A minibinder against a Paenibacillus sigma-70 family factor

The target is a sigma-70 family RNA polymerase sigma factor from Paenibacillus, possibly a single domain of it. Sigma factors direct bacterial RNA polymerase to promoters.

Target sequence: MPDPLSPKLTAAAGFNHYTQQYSGPVYALSCLLLEQGVRAEQAATATFVALHPLWLKGRLSGDAAAAAAYRECIRQCAMLAHDRSRCASAPLSWDDHVASALWYGIQLPLSDISQILECSVPELKARLRGIREQMAAAHSALPAVHRPSAG

The site is a broad, mostly helical surface, which a 77-residue minibinder meets with its first, second and fourth helices.

Starting binder sequence: MSNEGKSLPEQLRDTMREARGEERMRKPRNAGIAYALVVFGVPESSLDGYPEETKREILRMAEELASEYAERDRELQ

Folding the sequences together gives this model.
């Protein structure tokens, strides 16, 4: 029964809901792609700044809304991470890094990732397999998928 | 008054800053560090600057991620 003054139901109110829905996943992806928390916050903010005009034009509807959030997040992170001064992780290309973060970190289905990255599922699977083989060969300390106890 | 003059970028920045400052955002940061340990093989010594409790949390998350990654690797076959 409490009916406070009805907020002005505007385009901004709807975008705030979209932002709240995707702010968690976008921030998490930014953290995985950028090793610096301040940079991750900047990328996440810039992501929604860039999405706002698309939302106003009605271009963020249905299933495209989720893919757009991830895709724009990747674009913003790429701009901040083009300087590879401290990203001395494994010698992964940026594209490999992104695929790894979406699959292992965010754990999206392959079909969703293929739509985000605009590649086929077989291409994506081959990329991910190559990443794991490269990491296993370079870093024997990683927990092996192979089960030696099976003898 | 000061709130009603904010541009959308300022409002979004404030939203993200509040989320970052809240405890609920601390877990994604630790998960990102654990991800780096497992996927990129970052050595455990990189954690030496953290309090022991935080270091143990990150290592526990890394063990869980390694197990989960084995399942996801099977999907790639």
């Amino acid at each position: 029964m409490p009916d406070p003054l009805s907020p002005k139901l505007t385009a901004a109110a709807g975008f705030n809901h979209y932002t709240q829905q995707y702010s968690g996943p976008v921030y998490a992806l930014s953290c995985l792609l950028l090793e610096q928390g301040v940079r991750a916050e900047q990328a996440a903010t810039a992501t929604f700044v860039a999405l706002h005009p698309l939302w106003l034009k009605g271009r963020l509807s249905g299933d495209a809304a989720a893919a757009a959030a991830y895709r724009e997040c990747i674009r913003q992170c790429a701009m901040l991470a083009h300087d590879r001064s401290r990203c001395a992780s494994a010698p992964l290309s940026w594209d490999d890094h992104v695929a790894s973060a979406l699959w292992y970190g965010i754990q999206l289905p392959l079909s969703d990732i293929s739509q985000i990255l605009e590649c086929s599922v077989p291409e994506l699977k081959a990329r991910l397999r190559g990443i794991r083989e490269q990491m296993a060969a370079a870093h024997s300390a990683l927990p092996a998928v192979h089960r030696p106890s099976a003898g | 008054m000061s709130n009603e003059g904010k541009s959308l970028p300022e409002q979004l920045r404030d939203t993200m800053r509040e989320a970052r400052g809240e405890e609920r955002m601390r877990k994604p940061r630790n998960a990102g560090i654990a991800y780096a340990l497992v996927v990129f093989g970052v050595p455990e010594s990189s954690l030496d600057g953290y309090p022991e409790e935080t270091k143990r949390e990150i290592l526990r998350m890394a063990e869980e991620l390694a197990s989960e990654y084995a399942e996801r690797d099977r999907e790639l076959q």

Binder helix 1 lies along target residues including T19, S23, F48 and V49. Helix 2 reaches from target Y27 and L32 to H97, S100 and A101, and helix 4 covers target W103, Y104 and the stretch from K125 to R132. Nothing here has been assayed: the structures and all effects on binding are a model's predictions. Each round makes one replacement in the reference, the best binder so far.

Round 1 evaluates R72I in helix 4, where the arginine lies against target W103 and Q107 and hydrogen bonds to the backbone of W103 and L108. This binder is predicted to bind about as strongly as the reference, which stays as it is. Isoleucine gives up the hydrogen bonds and rests against target W103 and Y104, so nonpolar contact may make up for the polar loss.

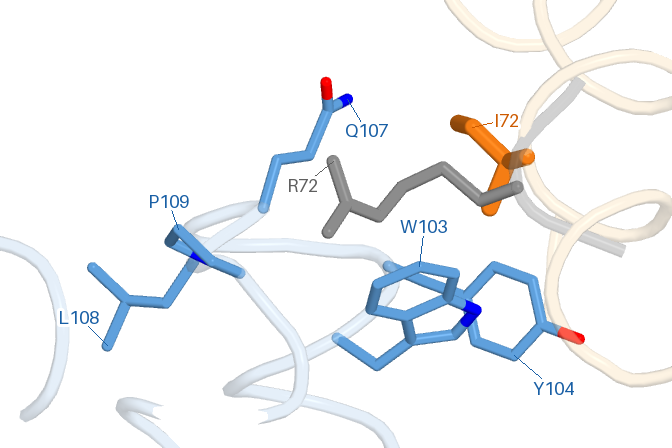
R72I beside target W103, Y104, Q107 and L108, with the old side chain in gray, the new one in orange and target residues in blue. Only one of the repeated predictions is pictured each time, with dashes for its possible hydrogen bonds; the text follows the consensus of the predictions, so the two can differ.

Round 2 makes G32A in helix 2, at a glycine that only grazes target L32. Were the binder to take this on, the predicted result would be a large improvement in binding, and the variant becomes the reference. The alanine sits against target C31 and L32. Elsewhere, binder V39 reaches target Y104, and binder E68 and R72 add contacts with target Q107. The methyl group probably fills a small nonpolar gap, and alanine also tends to steady a helix better than glycine does.

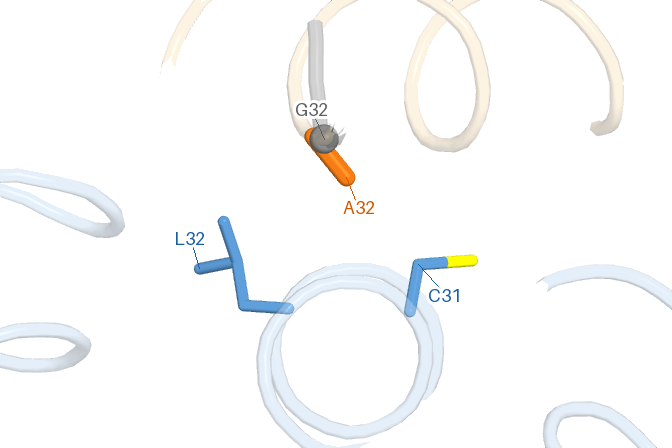
G32A with target C31 and L32.

Round 3 is L76Q, at the end of helix 4. The leucine touches target W103, K125 and L128, and its backbone hydrogen bonds to R129. Under L76Q, predicted affinity goes down sharply, so leucine stays. Glutamine keeps only the W103 contact, and other contacts shift, with binder Y35 leaving target G105 and binder F40 leaving target M135. A polar amide seems poorly suited to a patch formed by a tryptophan ring, a leucine and the carbon chain of a lysine.

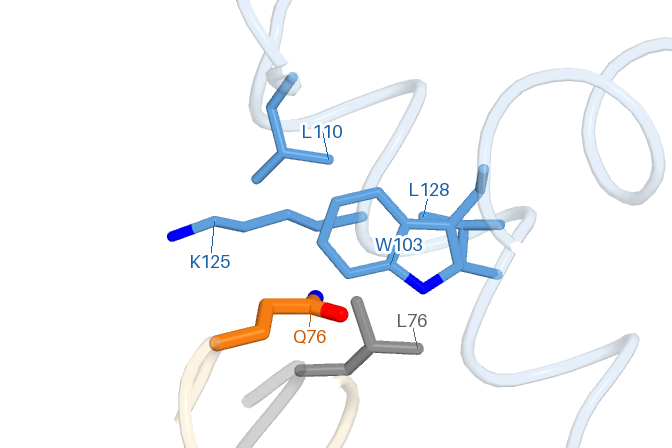
L76Q near target W103, L110, K125 and L128, with the old binder laid onto the new pose.

Round 4 tries F40S in helix 2, where the ring lies against target L92 and M135. What this variant does to modelled binding is reduce it, and it is set aside. Serine only brushes target S89, A90 and H139. Lost nonpolar contact is a possible cause, though the comparison speaks only for this particular reference.

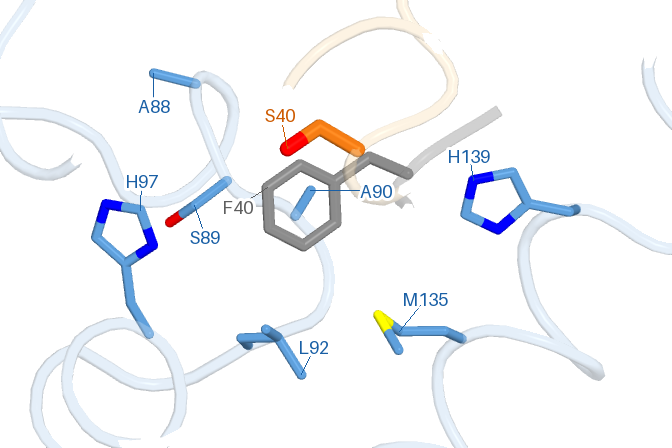
F40S among target S89, A90, L92, H97, M135 and H139.

Round 5 is R20L in helix 1. This arginine forms a salt bridge with target E41 in the starting design, but has no lasting partner in the current reference. If we introduce R20L, we see tighter predicted binding, and the new reference carries it along with G32A. Leucine settles against target S23 and Y27, while binder T15 and A19 reach target T19 and Q20, and binder R29 gains a hydrogen bond to target Y27. A compact nonpolar side chain likely suits the tyrosine ring and helps seat this end of the helix.

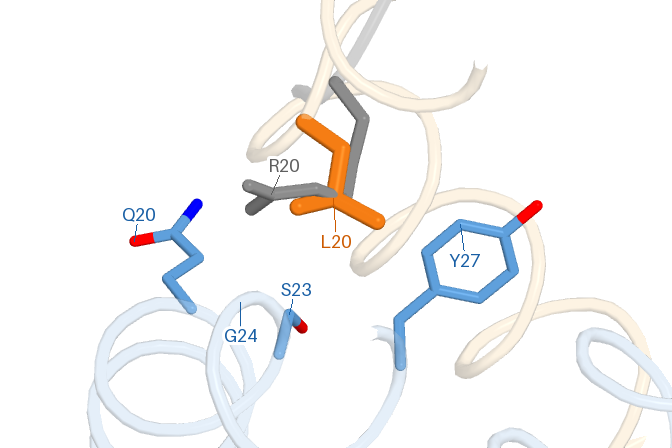
R20L with target Q20, S23, G24 and Y27.

Round 6 makes F40V, at a phenylalanine that now touches target L92, H97 and M135. Predicted binding with F40V holds, and the reference is unchanged. Valine makes no persistent contact with the target, although its neighbour V39 picks up target Y104. The ring's contacts appear dispensable in this background.

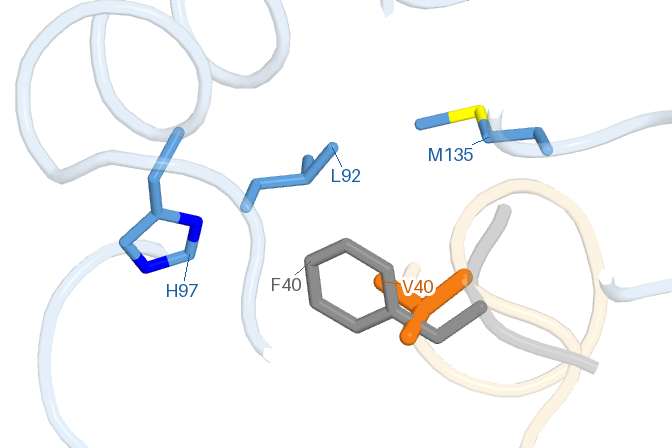
F40V with target L92, H97 and M135.

Round 7 evaluates E63W, at a helix 4 glutamate with no regular partner on the target. This binder is expected to bind about as well as the reference and is not kept. Tryptophan reaches target H146 and R147, near the end of the chain. That stretch may be too mobile for contact with it to count for much.

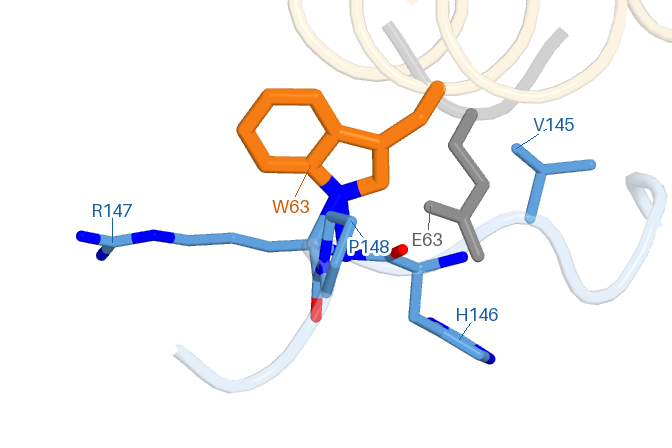
E63W beside target V145, H146, R147 and P148.

Round 8 reverses a charge in helix 4 with E68K. The glutamate touches target Q107 and hydrogen bonds to it. Were the binder to take on the lysine, the computed result would be essentially no change, so E68 stays. Lysine still lies against Q107 without the hydrogen bond, which suggests that neither the bond nor the sign of the charge matters much beside this neutral residue.

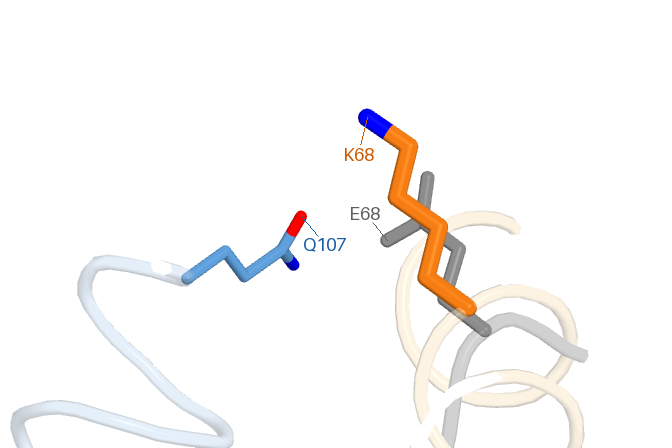
E68K with target Q107.

Round 9 is Y35W in helix 2. The tyrosine sits among target L32, S100, A101, Y104 and G105, hydrogen bonding to S100 and to the backbone of A101. Under Y35W, predicted affinity goes down, and tyrosine is retained. Tryptophan gains target H97 but loses Y104, G105 and the hydrogen bonds. Further away, the salt bridge from binder D73 to target R132 also disappears. The pocket probably fits the size of tyrosine and the placement of its hydroxyl, which the bulkier indole cannot reproduce.

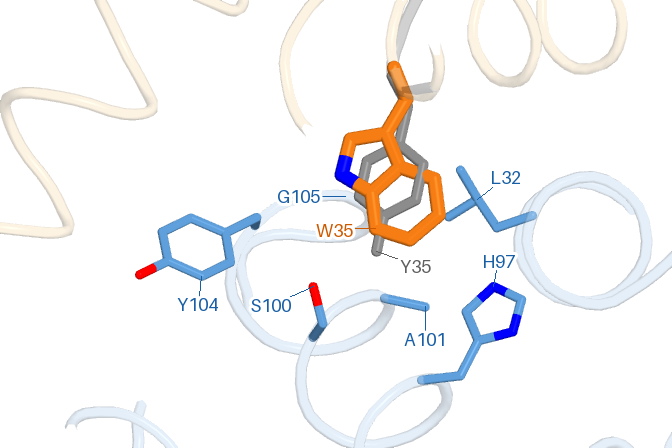
Y35W among target L32, H97, S100, A101, Y104 and G105.

Round 10 tries Y69F in helix 4, where the tyrosine leans on target Y104. What the variant does to predicted binding is essentially nothing, and the reference stands. Phenylalanine keeps the same contact, so the ring seems sufficient here without its hydroxyl.

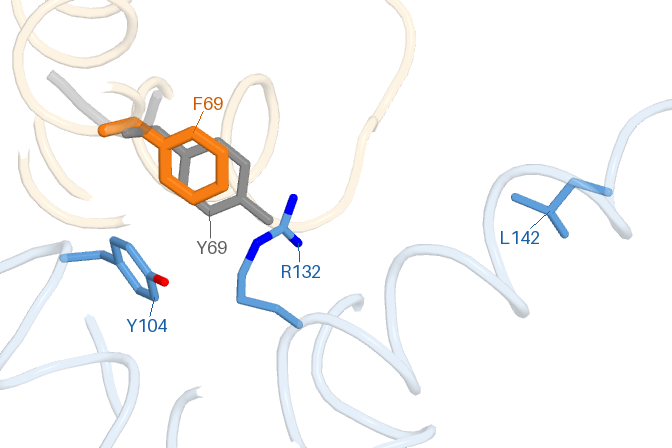
Y69F with target Y104, R132 and L142.

Round 11 makes R29L in helix 2. The arginine lies along target Y27 and C31 and hydrogen bonds to Y27. If we introduce leucine, we see steady binding in the model, and R29 remains. Leucine touches target C31 and G37 and lets go of Y27, perhaps trading one modest interaction for another.

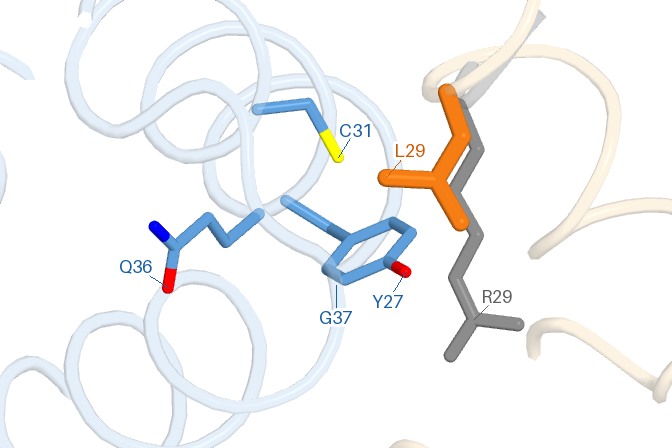
R29L with target Y27, C31, Q36 and G37.

Round 12 applies F40S to the reference that now includes R20L, where the ring contacts target L92, H97 and M135. Predicted binding with F40S holds this time, and the reference keeps its phenylalanine. Serine makes only glancing contact with M135. The contacts do not explain the difference from round 4, but together with F40V this suggests that any need for the ring depends on the rest of the binder.

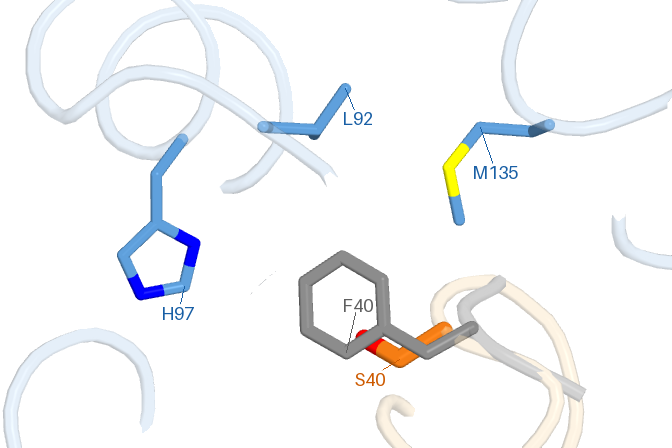
F40S with target L92, H97 and M135.

Round 13 evaluates Q77S at the binder's C terminus, where glutamine just skims target K125 and R132. This binder is predicted to match the reference and is not carried forward. Serine has no consistent contact with the target, and there was probably little to lose.

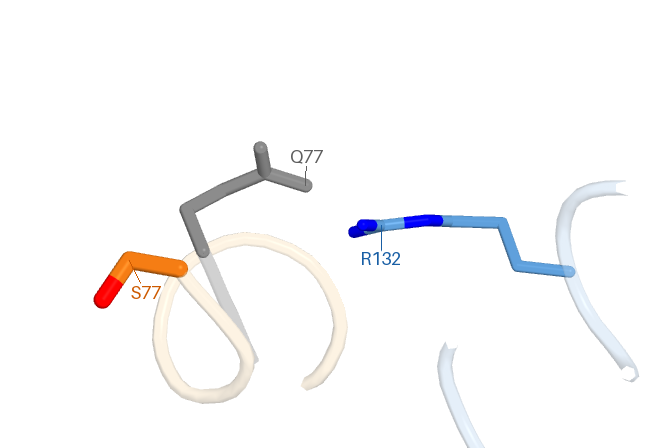
Q77S near target R132.

Round 14 is A66S, at a helix 4 alanine that does not engage the target. Were the binder to take on serine, the expected result would be no real change in binding, so alanine stays. Serine does not engage the target either, which fits a position outside the interface.

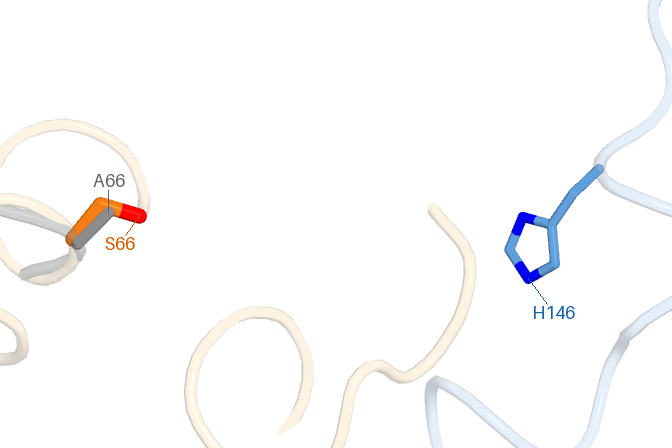
A66S with target H146.

Round 15 makes L76M, at the leucine that meets target W103, K125 and L128 and hydrogen bonds through its backbone to R129. Under L76M, computed affinity holds steady, and the reference is unchanged. Methionine preserves all of these contacts and adds target L110. Unlike glutamine it is nonpolar, which is likely why it can stand in for leucine.

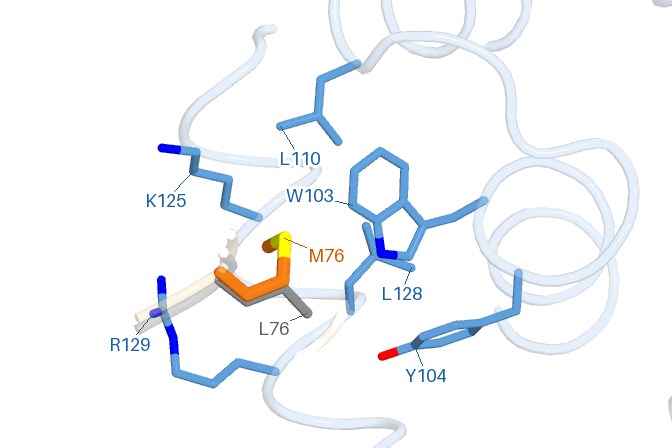
L76M among target W103, L110, K125, L128 and R129.

Round 16 tries L76I, replacing the same leucine beside target W103, K125 and L128. The variant does essentially nothing to predicted binding, and leucine again stays. Isoleucine touches target W103, L128 and R129 and keeps the backbone hydrogen bond, though it loses K125. The position appears to depend more on nonpolar character than on exact shape.

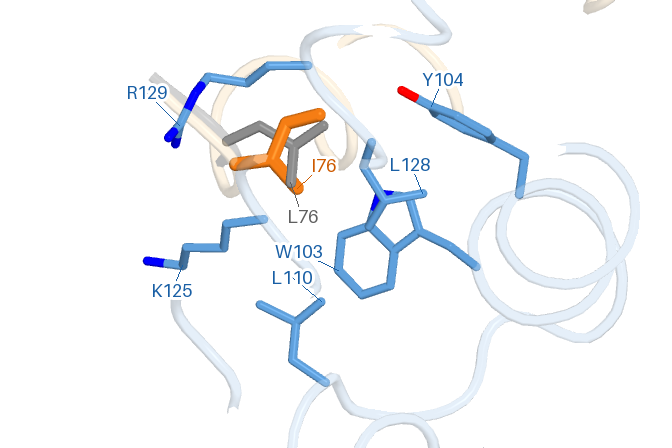
L76I among target W103, L110, K125, L128 and R129.

Round 17 is R29V, at the arginine that hydrogen bonds to target Y27 and also touches C31. If we introduce valine, we see steady predicted binding, and the reference stands. Valine makes only faint contact with target Y27, C31 and G37. Since arginine, leucine and valine fare alike, this side chain probably contributes little.

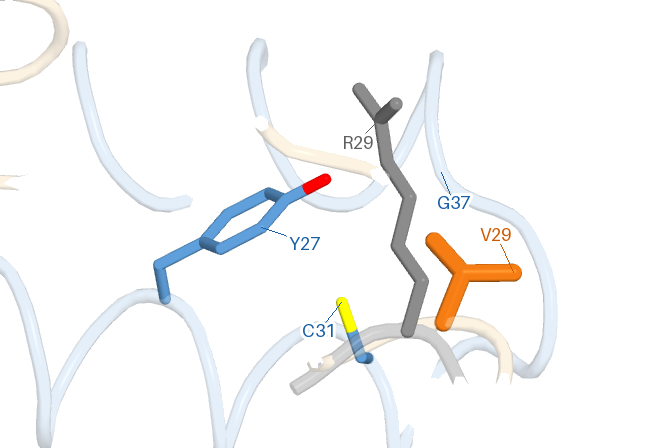
R29V with target Y27, C31 and G37.

Round 18 makes P28L in helix 2, where proline rests against target Y27 and A28. Predicted binding with P28L improves, and this variant becomes the reference. Leucine has the same partners. Binder M16 now reaches target Y27 and binder T15 hydrogen bonds to target N16, while helix 4 sheds some contact with target Q107 and Y104. The contacts alone do not settle the cause, but leucine may cover the patch more fully or allow a more regular helix.

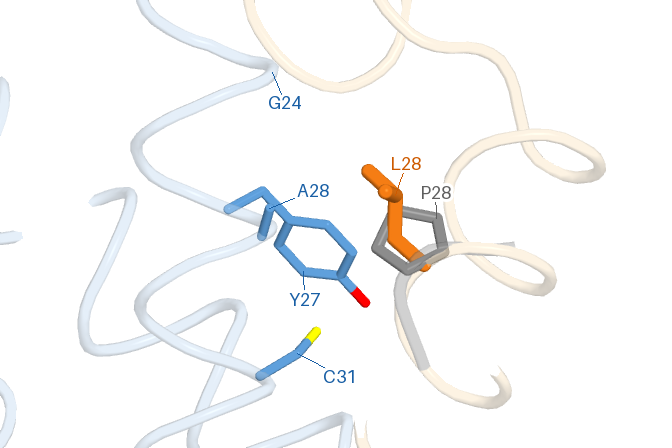
P28L with target G24, Y27, A28 and C31.

Round 19 evaluates V38L, at a helix 2 valine with no sustained contact with the target. This binder is predicted to bind about as strongly as the reference, so valine stays. Leucine only grazes target H139, and the hydrogen bond from binder T15 to target N16 is lost, suggesting that this bond is of minor importance.

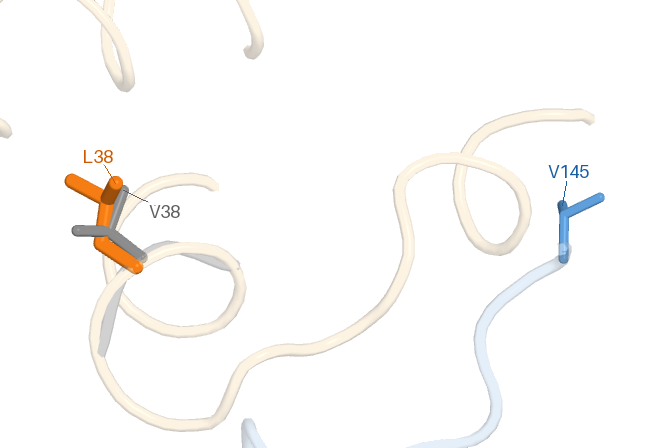
V38L with target V145.

The best design overall is the reference from round 18, carrying R20L, P28L and G32A. It is predicted to bind far better than the starting binder, and its interface is modelled with confidence.

Final binder sequence: MSNEGKSLPEQLRDTMREALGEERMRKLRNAAIAYALVVFGVPESSLDGYPEETKREILRMAEELASEYAERDRELQ

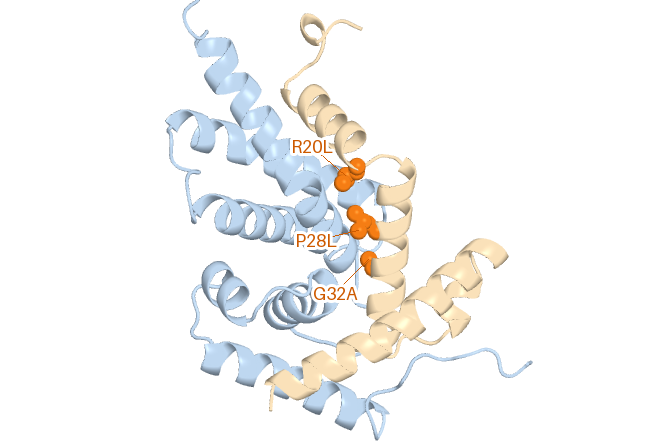
The whole final complex, with the target in pale blue, the binder in pale orange and the side chains from R20L, P28L and G32A as orange spheres.

The predictions favor nonpolar, helix-friendly side chains facing the target helix that runs through S23, Y27, A28, C31 and L32: leucine at binder positions 20 and 28, and alanine at 32. They favor tyrosine at 35, hydrogen bonded to target S100 and A101, and leucine, methionine or isoleucine at 76, against target W103 and L128. Binder L12 and M16 add nonpolar contact from helix 1, and binder D73 pairs with target Y104 and R132, although no round tests these positions.

The single replacements tried at binder positions 29, 38, 63, 66, 68, 69, 72 and 77 leave predicted binding about level, even where they add contacts or remove hydrogen bonds. Phenylalanine is the cautious choice at 40, since serine lowers predicted binding in one background and is neutral in another. The choices the predictions disfavor are above all glycine at 32 and polar glutamine at 76, followed by tryptophan at 35, arginine at 20 and proline at 28.